# Mutating a minibinder against a Knr4/Smi1-like domain-containing protein

The target is a Knr4/Smi1-like domain-containing protein: MLSTKVIEHCRMNGWWHEDVPAEYEEALRKLGMDLNSDFAQFYLHAEDGPTFYSRHQELYQICWVIENTVYLEDMNVAQLTLGLPEAYIPLDSFEGEGGFFYNRQTGEVVLVELGESIERFLNGESKPQWADFNAFLEWYFELAEVTTL

The starting minibinder: LTRRERNLIAFMEGIQEYVGAYYERLAEEAYGSFLRFFRTGEMSPRWREQLERILAAAKILRARAKAAGDENRAHQLRIVIKMSEKLLLKYQ

Folding the sequences together gives this model.
């Protein structure tokens, strides 16, 4: 279930929406996502325009991007170009020669950077930085040390 | 308001705040065209032209913001860029 810290952060910023657009559900189905997953619950409800911004890094509102850009083609290109398994999908535009990727099979999140870092990752020499999407979001929004009541 | 309508209003507010600071006349004239587009859903030739100018201006302003280390302004201008590109792509 999606982190209560993340939900409250979104509400405090006015990013949490109770209405769920049908096209956003369709976007997640195109990715093969379980609509009850933490990944899906975040993207169905949280929106601050096309991207979120924290830690000096943009993060897609992936449903908006799927519906309003050529994201699915860009995803395939990124996978082929970077040598990533198809399970990995981009969470940002890869601006600055690095980007976050979500593994649809494991739920892990990784930061992929060009150069030696990606080669070590592809060779199995590094571990995912975040074990699940909640851990990633709590890090991304700087909530990891926030105590919820 | 629908989610789409809220996103469009935020887009116009971003134009006014982040483009209008440097291109005041463009932002002011675009507001009328935005209201007609918001009400009708129709892309007029004038609104399209104004969006193209807004997009060009936002790209220039974002490059300046990045060079100055103003990362929040650069991000806000990226939002204007993405919404402008979406509208120009999805409408005649």
């Amino acid at each position: 279930m999606l982190s209560t810290k993340v939900i409250e952060h979104c509400r405090m910023n006015g990013w949490w929406h109770e209405d769920v657009p049908a096209e956003y559900e369709e976007a997640l189905r195109k990715l093969g996502m379980d609509l009850n997953s933490d990944f899906a619950q975040f993207y169905l409800h949280a929106e601050d325009g096309p991207t979120f911004y924290s830690r000096h890094q943009e993060l897609y509102q992936i449903c908006w991007v799927i519906e309003n850009t050529v994201y699915l083609e860009d995803m395939n290109v990124a996978q082929l170009t970077l040598g990533l398994p198809e399970a990995y999908i981009p969470l940002d535009s890869f601006e600055g020669e690095g980007g976050f990727f979500y593994n649809r099979q494991t739920g892990e999140v990784v930061l992929v950077e060009l150069g030696e870092s990606i080669e070590r990752f592809l060779n199995g020499e590094s571990k995912p930085q975040w074990a699940d999407f909640n851990a990633f979001l709590e890090w991304y929004f700087e909530l990891a040390e926030v105590t919820t009541l | 308001l629908t989610r789409r309508e809220r996103n469009l209003i935020a887009f116009m507010e971003g134009i006014q705040e982040y483009v209008g600071a440097y291109y005041e006349r463009l932002a002011e004239e675009a507001y009328g065209s935005f209201l007609r587009f918001f009400r009708t859903g129709e892309m007029s030739p004038r609104w399209r032209e104004q969006l193209e100018r807004i997009l060009a201006a936002a790209k220039i302003l974002r490059a300046r913001a990045k060079a100055a280390g103003d990362e929040n302004r650069a991000h806000q201008l990226r939002i204007v860029i993405k919404m402008s590109e979406k509208l120009l792509l999805k409408y005649q």

Every structure and outcome here is a model's prediction, and none is an experimental measurement.

## Binder helix 1 and its companion sites on helix 4

With R6V+H75M, the binder is expected to bind far less tightly than the starting design, our initial incumbent. Binder R6, on helix 1, only grazes target H17 and D19, whereas H75, on helix 4, lies against target Y53 and E58 and hydrogen-bonds to the latter. Both replacements are nonpolar, and the variant has no reliable placement on the target. Losing the histidine looks like the bigger cost, but this pair cannot establish that.

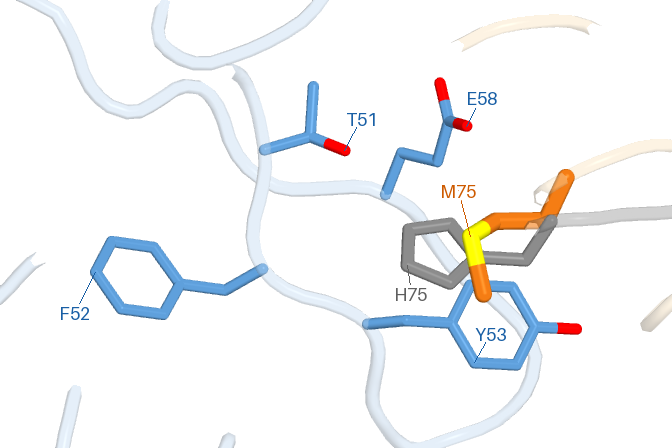
H75M beside target T51, F52, Y53 and E58, with the old side chain gray, the new one orange and target residues blue. The close-ups each come from a single predicted structure, whose polar contacts are dashed; the text counts only contacts that most of the models share.

Binding is evaluated for R3M+L89F, which hurts it badly in the prediction. Binder R3 nestles among target H17, P21, Y24 and E47, hydrogen-bonds to the backbone of D19 and L44, and forms a salt bridge with E47. Methionine is long but has neither arginine's charge nor its hydrogen-bond donors. Binder L89, on helix 4, merely brushes target N68. No trustworthy complex emerges, and either mutation could contribute.

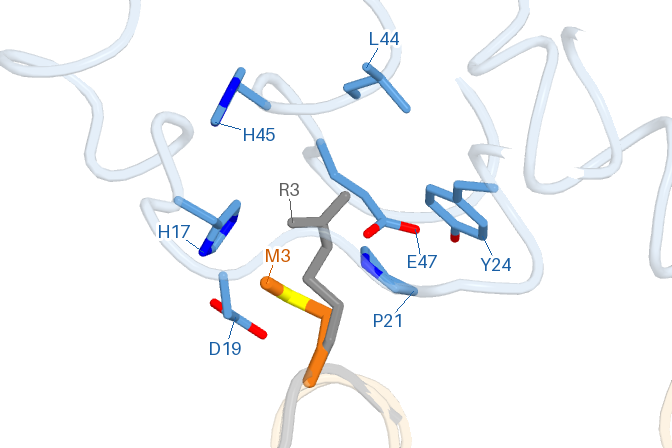
R3M overlaid on the incumbent's pose, near target H17, D19, P21, Y24, L44 and E47.

R3E is worth a look, because on its own it is predicted to impair binding severely. Glutamate puts a negative charge where arginine pairs with target E47, and it cannot donate hydrogen bonds to backbone carbonyls. Repulsion from this acidic patch is a reasonable inference, though the binder's position is too uncertain to show new contacts.

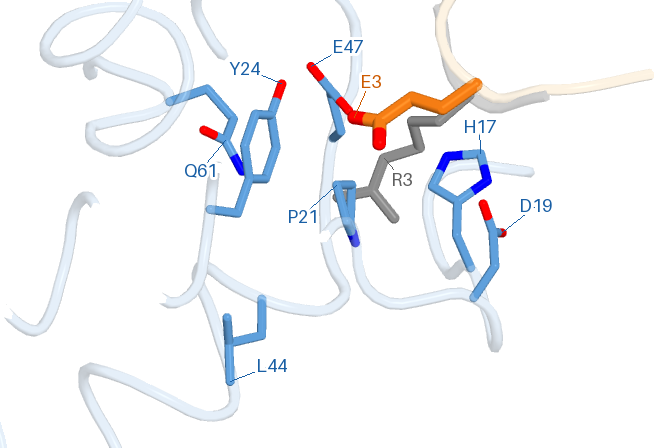
R3E overlaid on the incumbent's pose, near target H17, D19, Y24, L44 and E47.

So here's the deal with the R3N variant: it is modelled to bind the target far worse, again without a dependable pose. Asparagine is neutral and can donate hydrogen bonds, so damage here does not require charge reversal. It is probably too short to reproduce arginine's links to target D19, L44 and E47.

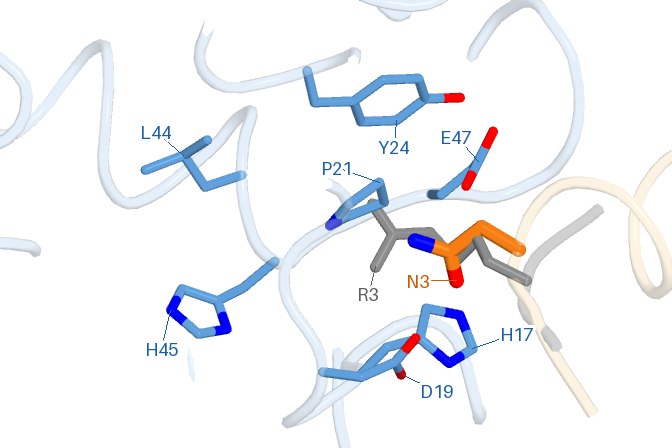
R3N among target H17, D19, P21, Y24, L44 and E47.

## Helix 4 along target P50, Y53 and E58

For the H75R+R78Q variant, predicted affinity stays about level with the incumbent. Binder R75 still lies against target Y53 and E58, and in place of the hydrogen bond to E58 it makes a salt bridge with D48 and hydrogen bonds to the backbone of D48 and T51. Binder Q78 stays in contact with target E58 but gives up arginine's salt bridges to E58 and E95 and its hydrogen bond to S93. Gain and loss may simply cancel, and neither mutation is kept.

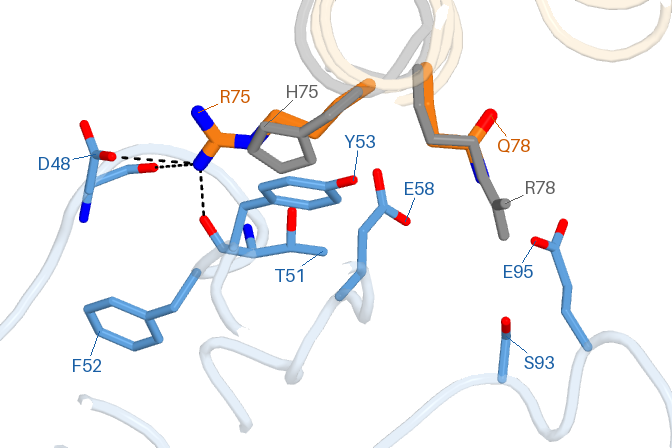
H75R+R78Q with target D48, T51, Y53, E58, S93 and E95.

The computed outcome of H75I is a less stable complex. Isoleucine branches close to the backbone and offers neither a flat ring for target Y53 nor a polar group for E58. Either could matter, but there is no credible bound arrangement to inspect.

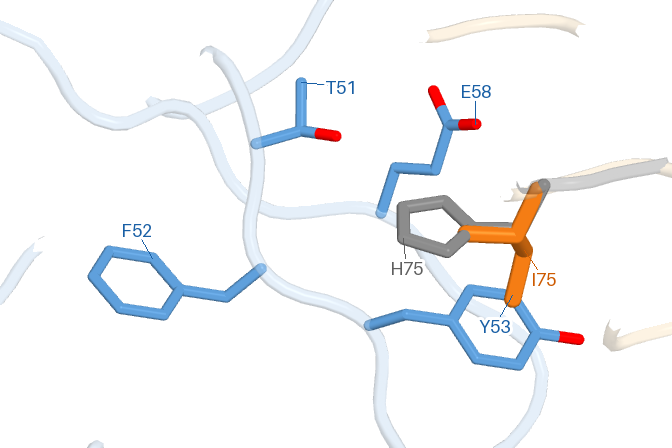
H75I overlaid on the incumbent's pose, beside target T51, F52, Y53 and E58.

With I79Y, the binder is expected to bind less tightly. Binder I79 rests on target P50, and tyrosine keeps that contact while also reaching G49, so the contacts alone don't explain the drop. Perhaps a bulky, rigid ring sits awkwardly against this loop.

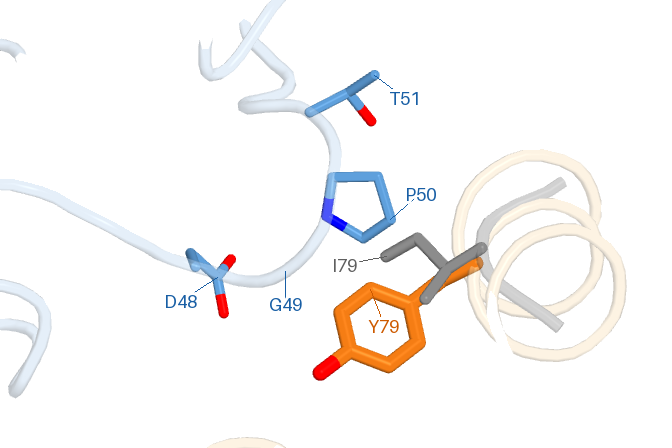
I79Y next to target D48, G49, P50 and T51.

Binding is evaluated for H75F, and the prediction is that it suffers, with no well-defined pose. Phenylalanine preserves an aromatic ring that could meet target Y53, but lacks the nitrogens that let histidine hydrogen-bond to target E58. A ring alone is apparently not enough at this partly polar site.

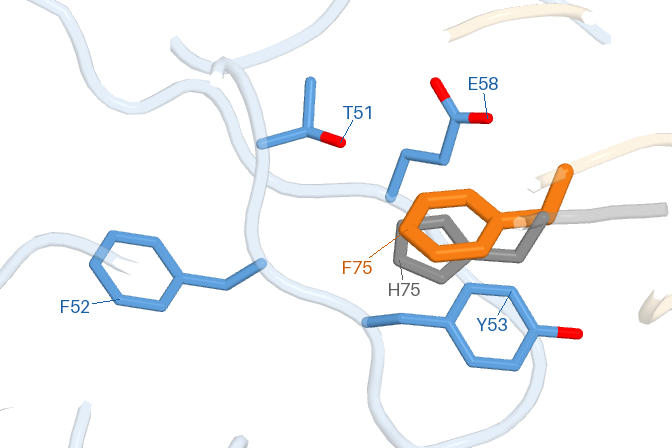
H75F with target T51, F52, Y53 and E58.

M83Q is worth a look, because it hardly moves predicted binding. Glutamine is similar in length to methionine and touches the same target residues, P50 and W64. The position seems to tolerate a polar tip provided the side chain covers that surface. The incumbent keeps M83.

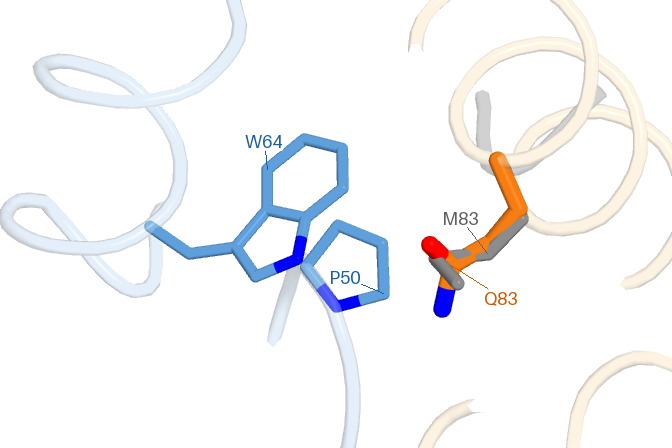
M83Q beside target P50 and W64.

Here's the deal with H75A+R78W: it binds far worse in the model, which cannot place it convincingly. Alanine removes the ring that meets target Y53 and E58, while tryptophan puts neutral bulk where binder R78 engages target E58, S93 and E95. Unlike in H75R+R78Q, position 75 has no polar group to offer in compensation, although the blame cannot be divided between the mutations.

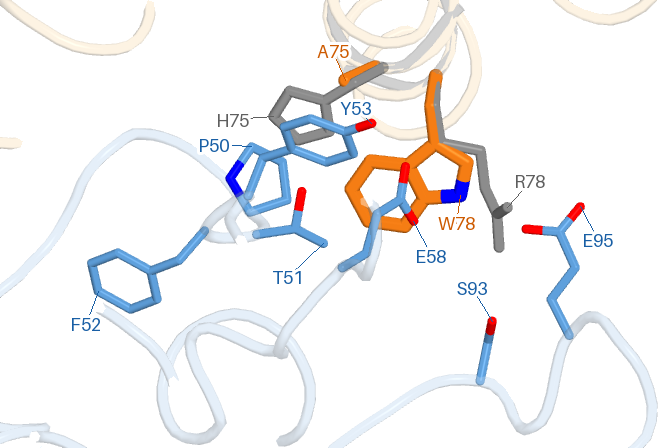
H75A+R78W overlaid on the incumbent's pose, with target T51, Y53, E58, S93 and E95.

For the H75L variant, computed affinity falls steeply relative to the incumbent, and the bound geometry becomes uncertain. Leucine cannot replace histidine's hydrogen bond to target E58 or mimic its flat face against Y53. Isoleucine, phenylalanine and leucine all lose as single mutations, which suggests that binder position 75 needs some polar character.

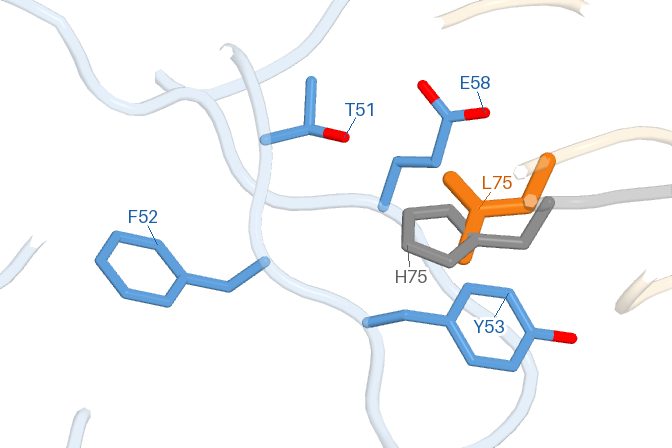
H75L near target T51, F52, Y53 and E58.

## The middle of helix 4, facing target W64 and D48

The predicted outcome of K82M is a much more stable complex, and this design becomes the incumbent. Methionine contacts the same target residues as lysine: P50, T51 and W64. The likely benefit is that a flexible, nonpolar side chain covers the proline and tryptophan rings without the cost of partly burying a charge.

Contacts shift elsewhere too. Binder R3 gains a salt bridge to target D19, binder R78 loses its bridge to target E95, and binder H75 lets go of target E58. That particular histidine hydrogen bond therefore looks dispensable, at least in this background.

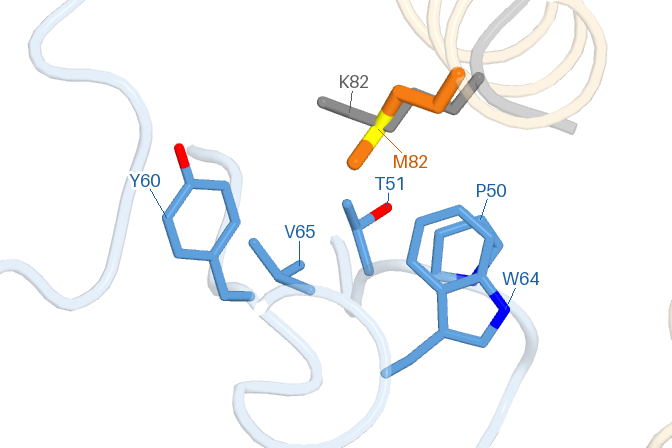
K82M among target P50, T51, Y60, W64 and V65.

With I79K added, the binder is expected to bind more tightly, so the incumbent now carries I79K+K82M. Isoleucine touches only target P50. Lysine keeps that contact and extends to target D48, forming a salt bridge with its side chain and a hydrogen bond to its backbone. Binder H75 also settles against target T51. Lysine plausibly suits position 79 better than 82 because here its charge has a partner.

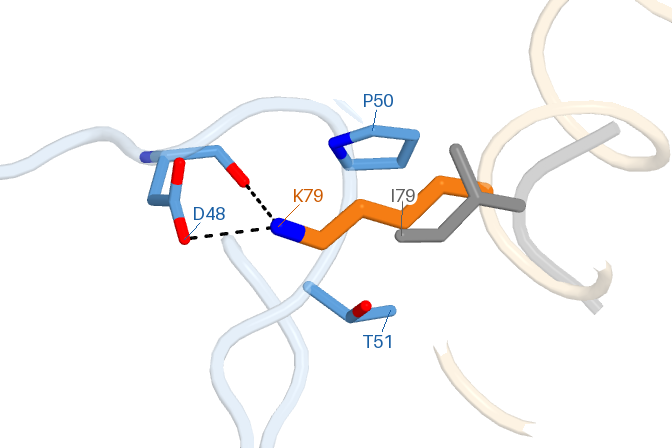
I79K with target D48, P50 and T51.

Binding is evaluated for K79L, which weakens it in the model. Leucine lies against target P50 and T51 but loses every interaction with D48. That supports the idea that lysine's charged tip is worth more here than extra nonpolar contact, and K79 stays.

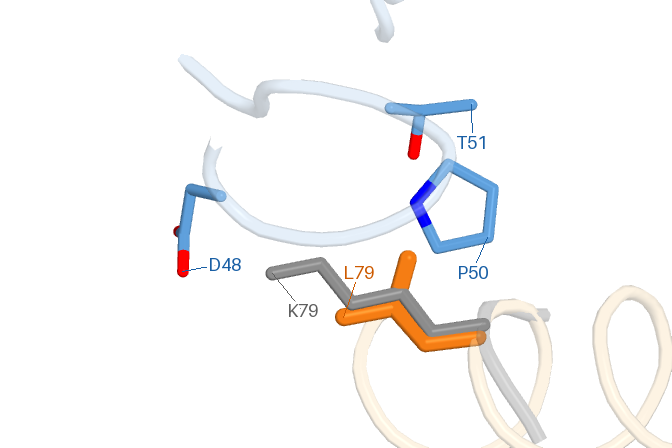
K79L with target D48, P50 and T51.

## The target E47 patch and the flanks of the interface

R3S+E71F is worth a look, because it leaves predicted binding about where it is. Serine gives up binder R3's salt bridges and backbone hydrogen bonds, but makes its own hydrogen bonds to target Y24 and E47. On helix 4, binder E71 hydrogen-bonds to target Y53 and H56, which F71 only skims. Binder H75 trades its packing against target T51 for a hydrogen bond to it.

The contacts don't fully explain why losing arginine is tolerated here. Serine's new bonds, the phenylalanine or the I79K+K82M background could each be responsible. The pair is not carried forward.

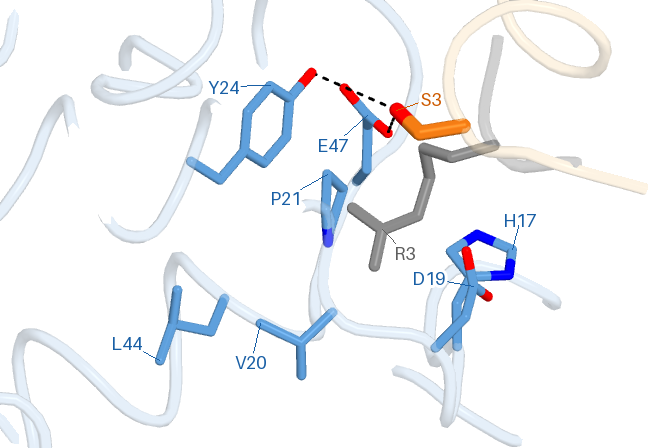
R3S among target H17, D19, P21, Y24, L44 and E47.

So here's the deal with R3K: it is predicted to bind far worse than the incumbent. Lysine retains the salt bridge to target E47 and touches P21 and Y24, but loses the H17 contact, the D19 salt bridge and the hydrogen bonds to the D19 and L44 backbone. Positive charge alone seems insufficient. Given the serine design, the exact placement of hydrogen bonds may matter more, and arginine's broad guanidinium group can serve several partners at once.

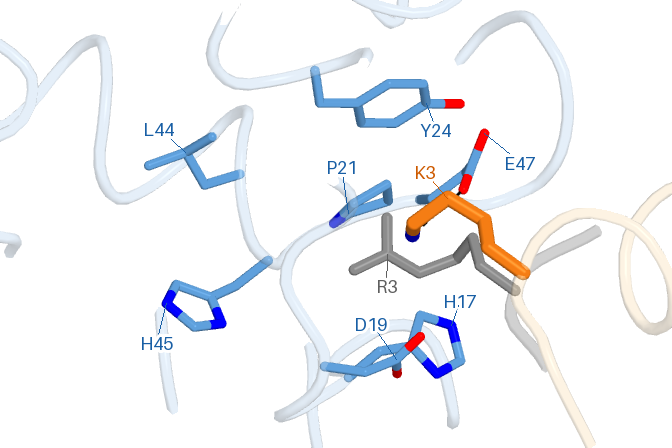
R3K among target H17, D19, P21, Y24, L44 and E47.

For the E24G+K86A variant, predicted affinity rises relative to the incumbent, and both mutations are kept. Binder position 24, on helix 2, has no persistent target contact before or after. On helix 4, alanine touches target W64 and N68 just as lysine does. Meanwhile, binder R78 gains a hydrogen bond to target S93, and binder M82 reaches target Y60. Removing a long, charged side chain beside the tryptophan may let the helix seat better, but an indirect effect of E24G cannot be excluded.

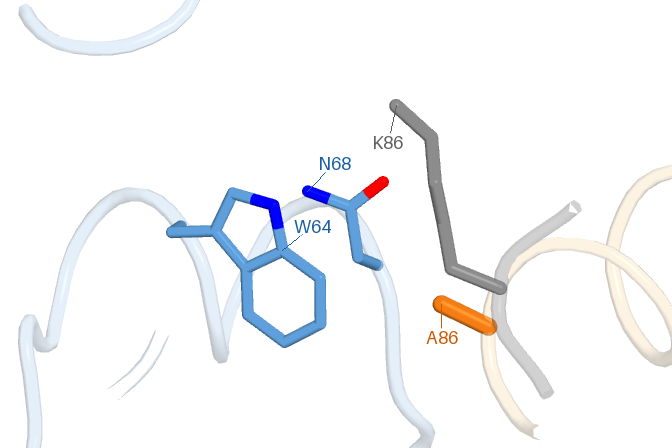
K86A beside target W64 and N68.

## The whole interface

The best design overall is E24G+I79K+K82M+K86A, which has a confidently modelled interface and is predicted to bind far better than the start.

Its sequence: LTRRERNLIAFMEGIQEYVGAYYGRLAEEAYGSFLRFFRTGEMSPRWREQLERILAAAKILRARAKAAGDENRAHQLRKVIMMSEALLLKYQ

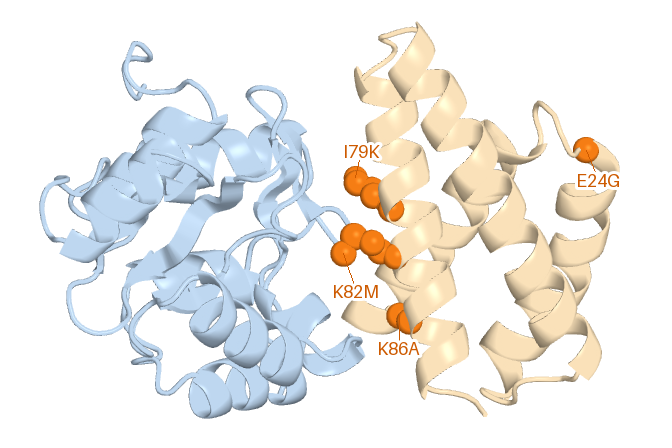
The final complex, with the target pale blue, the binder pale orange and side chains that differ from the start as orange spheres.

The predictions favor a binder whose helix 4 presents a nonpolar center with charged and polar residues around it. Position 82 does best with methionine against target P50, T51, Y60 and W64, and position 79 with lysine reaching target D48. Position 83 accepts methionine or glutamine, while alanine at 86 is favored at least in combination with E24G.

Around that center, the models favor histidine at binder position 75 beside target Y53, and arginine at position 3 to tie helix 1 to target D19, L44 and E47. The best design also retains binder R62, K66 and R78 facing the acidic patch of target E58 and E95, though none is tested alone.

The choices predicted to cost affinity are nonpolar replacements at 75, tyrosine or leucine at 79, an unpaired lysine at 82, and glutamate, asparagine or even lysine at 3. This target appears to reward positive charge where it can reach an acidic partner with suitable geometry, and an uncharged surface over its own W64.